# Mutating a minibinder against the transcriptional regulator Spx

The target is Spx, a transcriptional regulator from Bacillaceae, or possibly one domain of it.

Target sequence: MNQWVLYGKRGNPAFDIMKAWMVNNGMPYEGRSIYDVKRADVEQLAALAGDARKLVYPDAFSFSMINPQRQTEKGQISIIQDGNLSQEEIVDKIMDFPSLLITPLLTDGKRLIIGYDLETLVNTFRFVKVKDVTMA

The site combines a largely hydrophobic surface (Pro13, Ile17, Trp21, Tyr116, Leu118, Val122) with a basic loop carrying Lys9 and Arg10. The binder has 77 residues, built around two helices, and starts without a reliable modelled pose.

Starting binder: SDPDFDDDDDLANFTIEELIEYFEDALYELRNDLAYFEALAAKSGDEIVKGFIALKKKFIKRYEKILAALKRLLAQQ

All structures and binding outcomes here are computer predictions, not measurements. Each variant is built on, and compared with, the working design, meaning the best so far. Mutated positions are always the binder's.

## Histidine in place of Glu29 and Leu40

If both histidines go into helix 1, the predicted verdict is weaker binding. Neither version docks convincingly, so contacts can't say why.

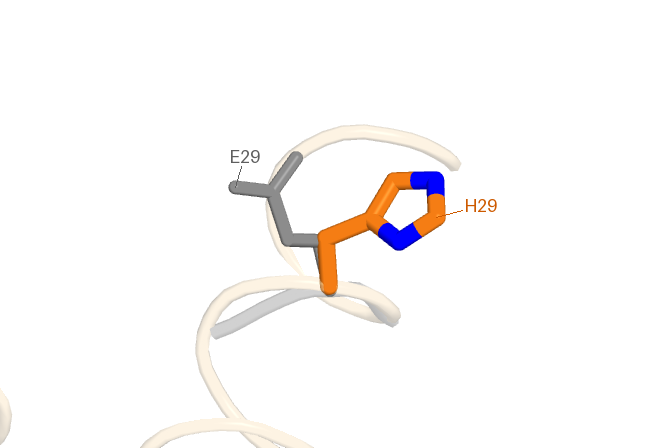
Histidine in place of Glu29, with no target residue near enough to draw; close-ups show old side chains gray, new ones orange and target residues blue. Throughout, dashed lines are the polar contacts of just the one model drawn; only those that persist from model to model count as bonds in the text.

## Leucine in place of Phe37

My read on leucine here: probably a loss in predicted affinity. Helix 1 gives up an aromatic ring, but there is still no dependable pose to interpret.

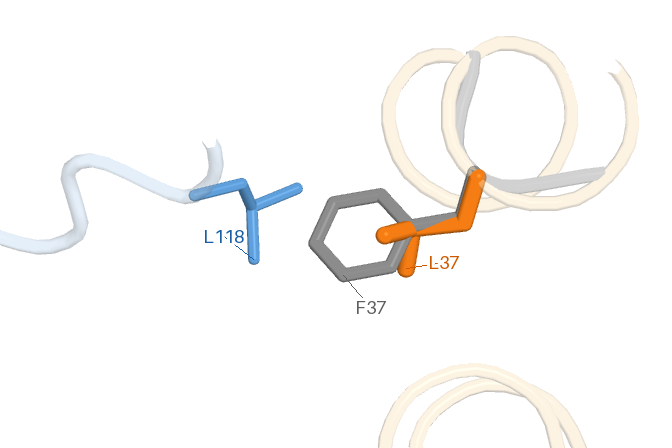
Leucine in place of Phe37, with target Leu118.

## Tyrosine in place of Ile48

With tyrosine in helix 2, the binder is expected to bind less avidly. The placement remains too uncertain to blame the larger side chain's fit.

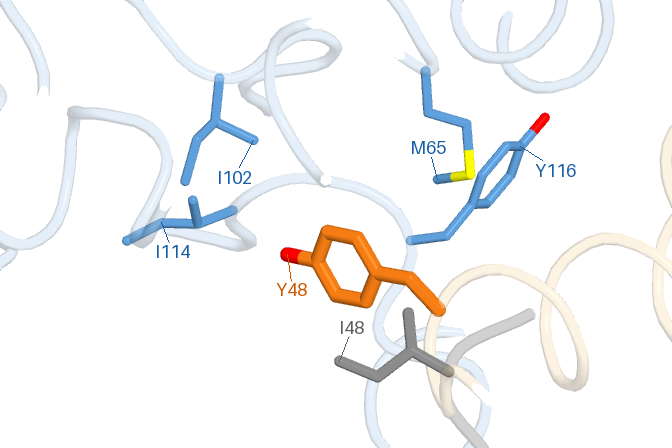
Tyrosine in place of Ile48, with target Met65, Ile102, Ile114 and Tyr116.

## Tryptophan in place of Glu29, methionine in place of Leu55

The computed consequence of this pair is a loss in binding. With one mutation per helix and no settled pose, I can't assign a cause.

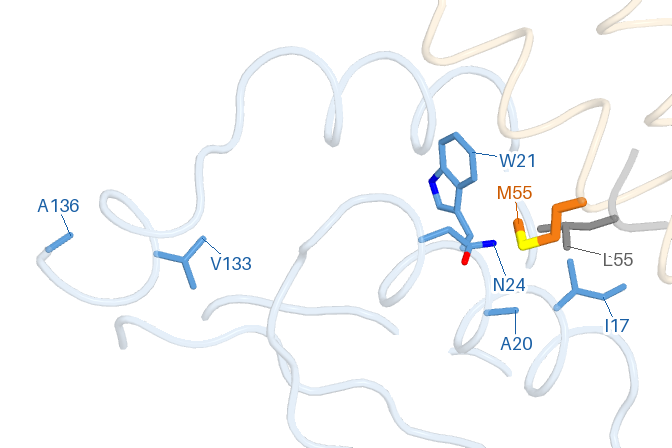
Methionine in place of Leu55, with target Ile17, Ala20 and Trp21.

## Glutamate in place of Asp9, histidine in place of Leu40

This variant's predicted affinity increases, and it becomes the working design. A credible pose appears: His40 rests against target Leu118, while Glu9, in the binder's N-terminal loop, grazes target Arg10. Histidine at 40 also featured in an earlier losing pair, and neither mutation is tested alone.

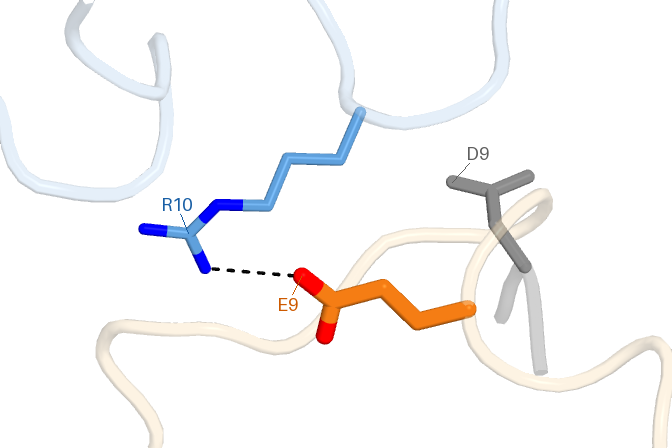
Glutamate in place of Asp9, with target Arg10.

## Tyrosine in place of Phe37, isoleucine in place of Phe52

If these two are introduced, the forecast is severely impaired binding. Phe37 normally contacts target Tyr116 and Leu118, and Phe52 sits among target Ile17, Met18, Trp21, Tyr116 and Leu121. The pose now becomes unreliable. A hydroxyl on one ring or the loss of the other could each disturb this hydrophobic core.

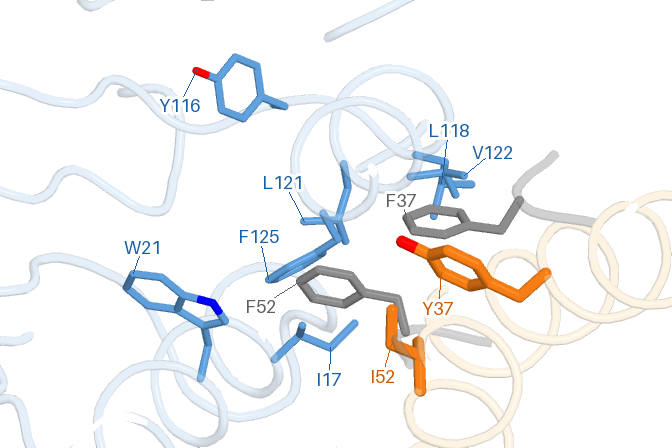
Tyrosine in place of Phe37 and isoleucine in place of Phe52, with target Ile17, Trp21, Tyr116 and Leu118.

## Lysine in place of Glu47 and Leu55

My read on the two lysines: probably a large drop in predicted affinity. The model no longer places the binder reliably. Glu47 has no stable target contact, whereas Leu55 lies against target Ile17, Ala20 and Trp21. Putting a charge on that greasy surface is the likelier problem, though it isn't isolated.

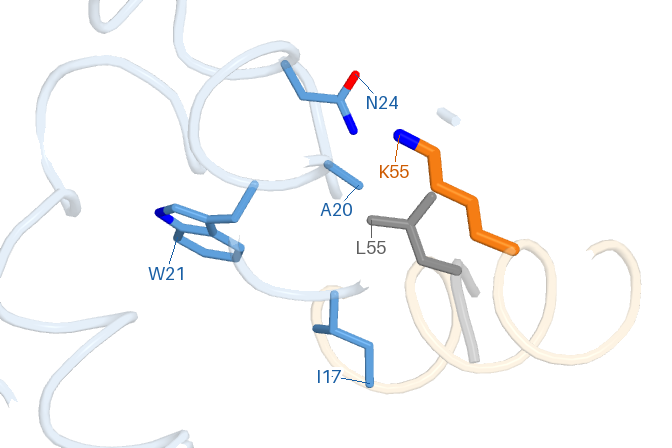
Lysine in place of Leu55, with target Ile17, Ala20 and Trp21.

## Serine in place of Asn32

With serine here, the binder may well bind more avidly, according to the model, so we keep it. Asn32 touches target Met65, while Ser32 has no lasting contact. However, binder Asp33 and Lys56 now reach target Tyr116, Lys56 with a hydrogen bond. The smaller side chain may let the helices settle closer.

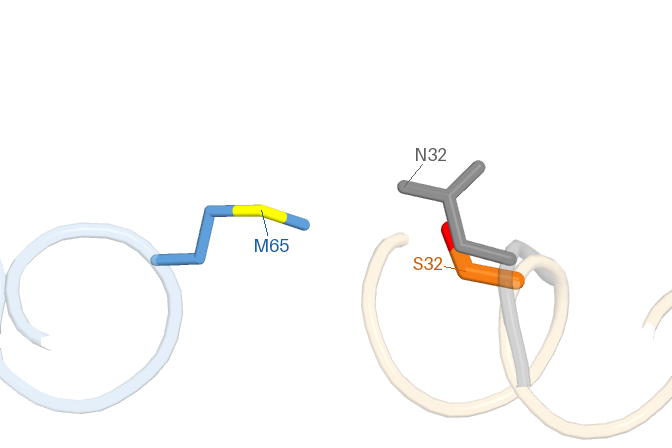
Serine in place of Asn32, with target Met65.

## Phenylalanine in place of Pro3, serine in place of Asp46

The predicted consequence is a large gain in binding, and both mutations carry forward. Phe3 lies against target Gly11, where proline contributed no regular contact. Ser46 only brushes target Val122, which Asp46 pressed against, and binder Tyr36 gains target Tyr116. Added ring contact and removal of a charge beside valine are both plausible contributors.

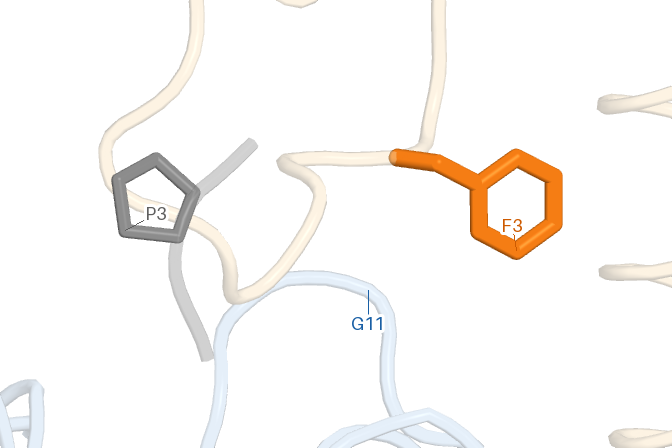
Phenylalanine in place of Pro3, with target Gly11.

## Phenylalanine in place of Asp8, isoleucine in place of Lys56

Computed affinity rises, making this the working design. Phe8 covers target Gly11, where Asp8 had no consistent partner. Ile56 keeps target Ile17, a natural hydrophobic match, but loses lysine's contact and hydrogen bond with target Tyr116.

The pose also shifts. Binder Asp7 and Glu9 gain backbone hydrogen bonds to target Gly11 and Arg10, respectively, while helix 1 loses some contact around target Pro13. The gain may therefore reflect the whole rearrangement.

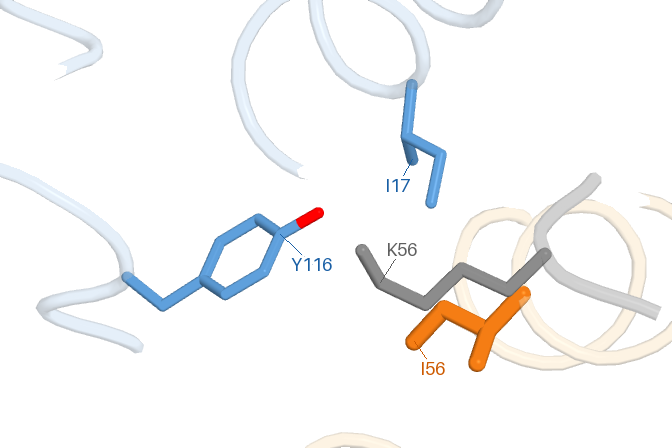
Isoleucine in place of Lys56, with target Ile17 and Tyr116.

## Valine in place of Leu30, tyrosine in place of Phe52

If both go in, the model's verdict is much weaker binding, with no trustworthy pose. Valine may be too short to reach target Pro13 as Leu30 does, and tyrosine brings a hydroxyl into Phe52's hydrophobic pocket. Both variants replacing Phe52 fare very badly, although each carries a second mutation.

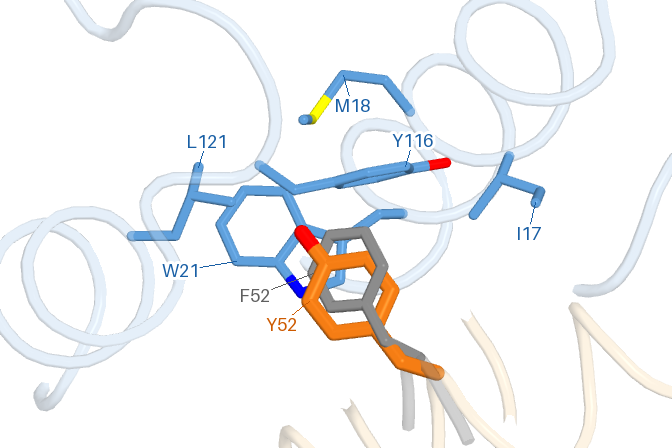
Tyrosine in place of Phe52, with target Ile17, Met18, Trp21, Tyr116 and Leu121.

## Tryptophan in place of His40, lysine in place of Ile56

My read: probably a loss in modelled affinity. Trp40 keeps target Leu118 and adds Glu119, while Lys56 touches target Ile17 without recovering its old hydrogen bond. Some hydrophobic contacts appear elsewhere, but those with target Met65, Pro68 and Gln69 disappear. A bigger ring doesn't guarantee a better interface.

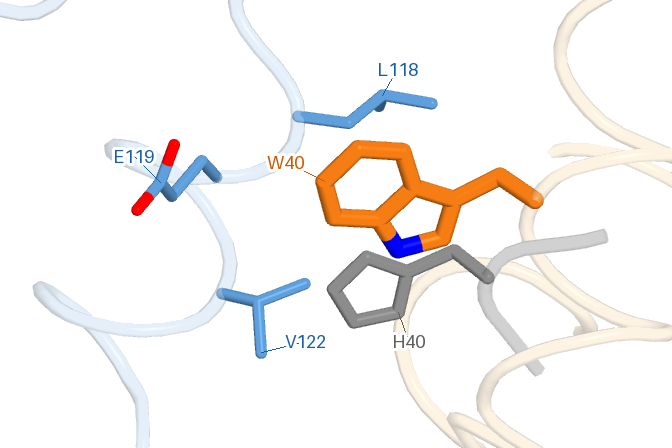
Tryptophan in place of His40, with target Leu118, Glu119 and Val122.

## Leucine in place of Asp33, arginine in place of Tyr63

With this pair, the binder is predicted to bind more avidly, and both are kept. Leu33 meets target Tyr116 as aspartate did, and a hydrocarbon probably suits that ring better. Arg63 gives up tyrosine's contact with target Pro13 and its hydrogen bond to the target Gly11 backbone. Meanwhile, binder Glu9 trades hydrogen bonds to target Arg10's backbone for a salt bridge, and binder Glu29 regains a hydrogen bond to target Asn12.

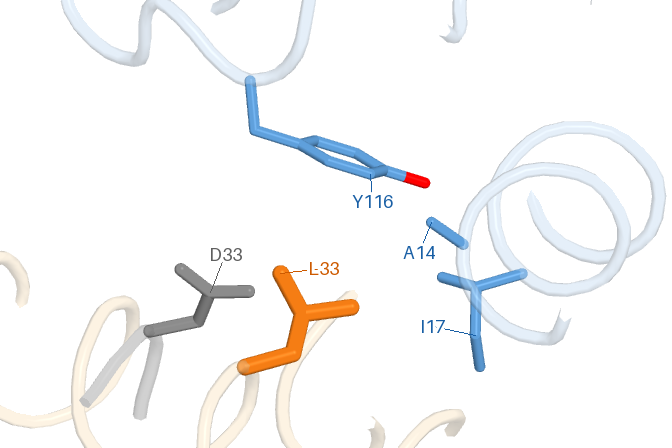
Leucine in place of Asp33, with target Ala14, Ile17 and Tyr116.

## Serine in place of Ala26, glutamine in place of Gly51

For predicted binding, these make no real difference, so the working design stays. Ser26 skims target Pro13 just as alanine does. Gln51 hydrogen-bonds to target Trp21, which glycine only grazes, but binder Ala54, Leu55 and Lys58 lose target Val133. The effects may cancel.

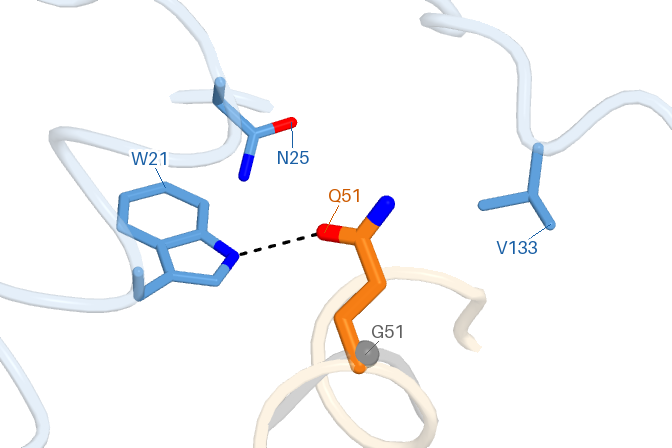
Glutamine in place of Gly51, with target Trp21, Asn25 and Val133.

## Serine in place of Ala26, histidine in place of Glu29

This variant's expected affinity decreases. Position 26 remains marginal. Glu29 hydrogen-bonds to target Asn12 and lies against Pro13, whereas His29 makes only glancing contact with target Pro13 and Met65. The binder's loop gains target Lys9 but loses its Glu9 salt bridge to target Arg10.

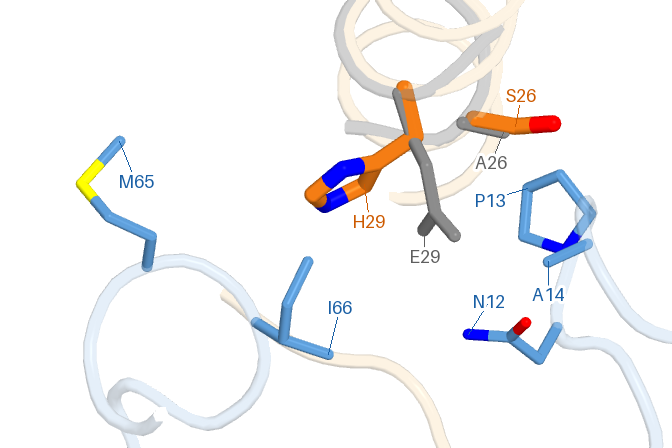
Serine in place of Ala26 and histidine in place of Glu29, with target Asn12, Pro13 and Met65.

## Histidine in place of Glu29

If histidine is introduced alone, the predicted verdict is impaired binding. The hydrogen bond to target Asn12 goes again, and new loop contacts with target Asn67, Pro68 and Gln69 apparently don't compensate. This isolates position 29, where glutamate's flexible reach and hydrogen-bond acceptors seem to fit better.

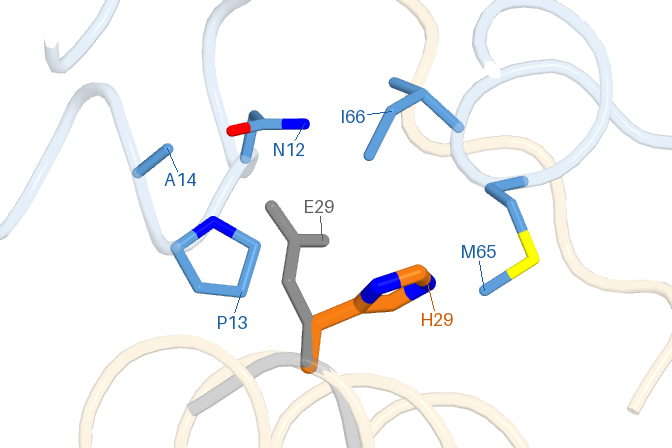
Histidine in place of Glu29, with target Asn12, Pro13, Met65 and Ile66.

## Glutamate in place of Asp7, histidine in place of Glu29

My read: probably lower affinity in the model. Asp7 salt-bridges target Arg10 and hydrogen-bonds to its backbone and to target Ser33. Glu7 keeps only the contact with target Tyr35, suggesting that length matters as well as charge. His29 is unfavorable by itself, though, so Glu7's share is unknown.

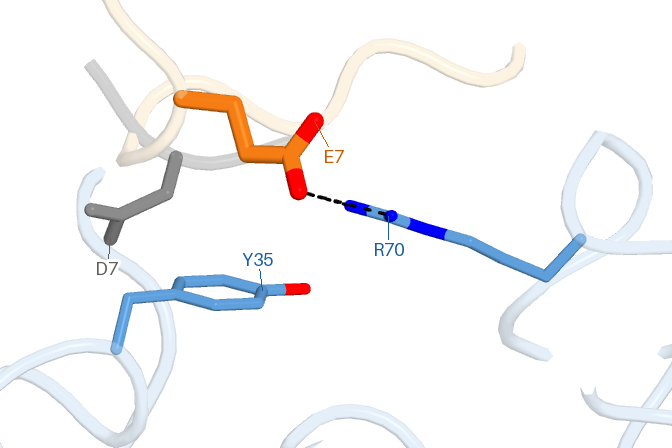
Glutamate in place of Asp7, with target Tyr35 and Arg70.

## Glutamate in place of Tyr36

With glutamate here, the binder is expected to bind less avidly. Tyr36 lies against target Tyr116 and Leu118 and hydrogen-bonds to the former's backbone. Glu36 retains only target Leu118, and a charged carboxylate cannot donate that bond. The pose shifts, also costing binder Glu9 its salt bridge.

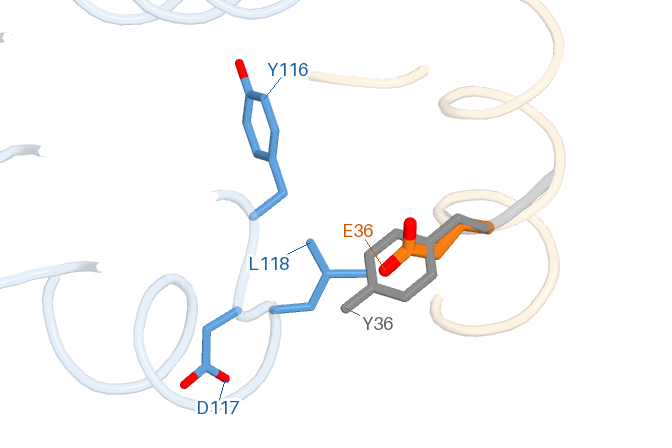
Glutamate in place of Tyr36, with target Tyr116, Asp117 and Leu118.

## What Spx wants from a binder

The best design is the variant that introduced Leu33 and Arg63. It also carries Phe3, Phe8, Glu9, Ser32, His40, Ser46 and Ile56, and is predicted to bind far better than the start, with a confidently modelled interface.

Final binder: SDFDFDDFEDLANFTIEELIEYFEDALYELRSLLAYFEAHAAKSGSEIVKGFIALIKKFIKRREKILAALKRLLAQQ

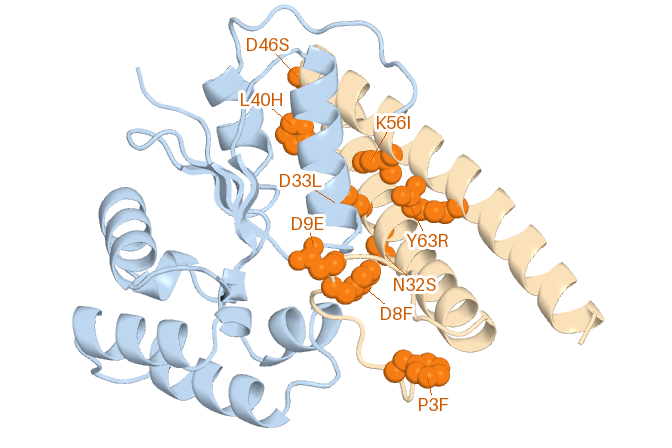
The final complex, with the target pale blue, the binder pale orange and side chains that differ from the start as orange spheres.

The predictions favor a hydrophobic core centered on binder Phe52. Binder Ile48, Leu55, Ile56 and Phe59 extend it around target Ile17, Ala20 and Trp21, while binder Leu33, Tyr36, Phe37 and His40 cover target Tyr116 and Leu118.

Around that core, they favor binder Glu29 facing target Asn12, a small serine at binder position 32, and an acidic binder loop: Asp4, Asp6, Asp7 and Glu9 pair with target Lys9, Arg10 and Arg70, with binder Phe8 over target Gly11.

The clearest things to avoid are histidine at binder position 29 and glutamate at 36. Replacing Phe52 or putting a charge at 55 also looks risky, although that evidence comes from paired mutations.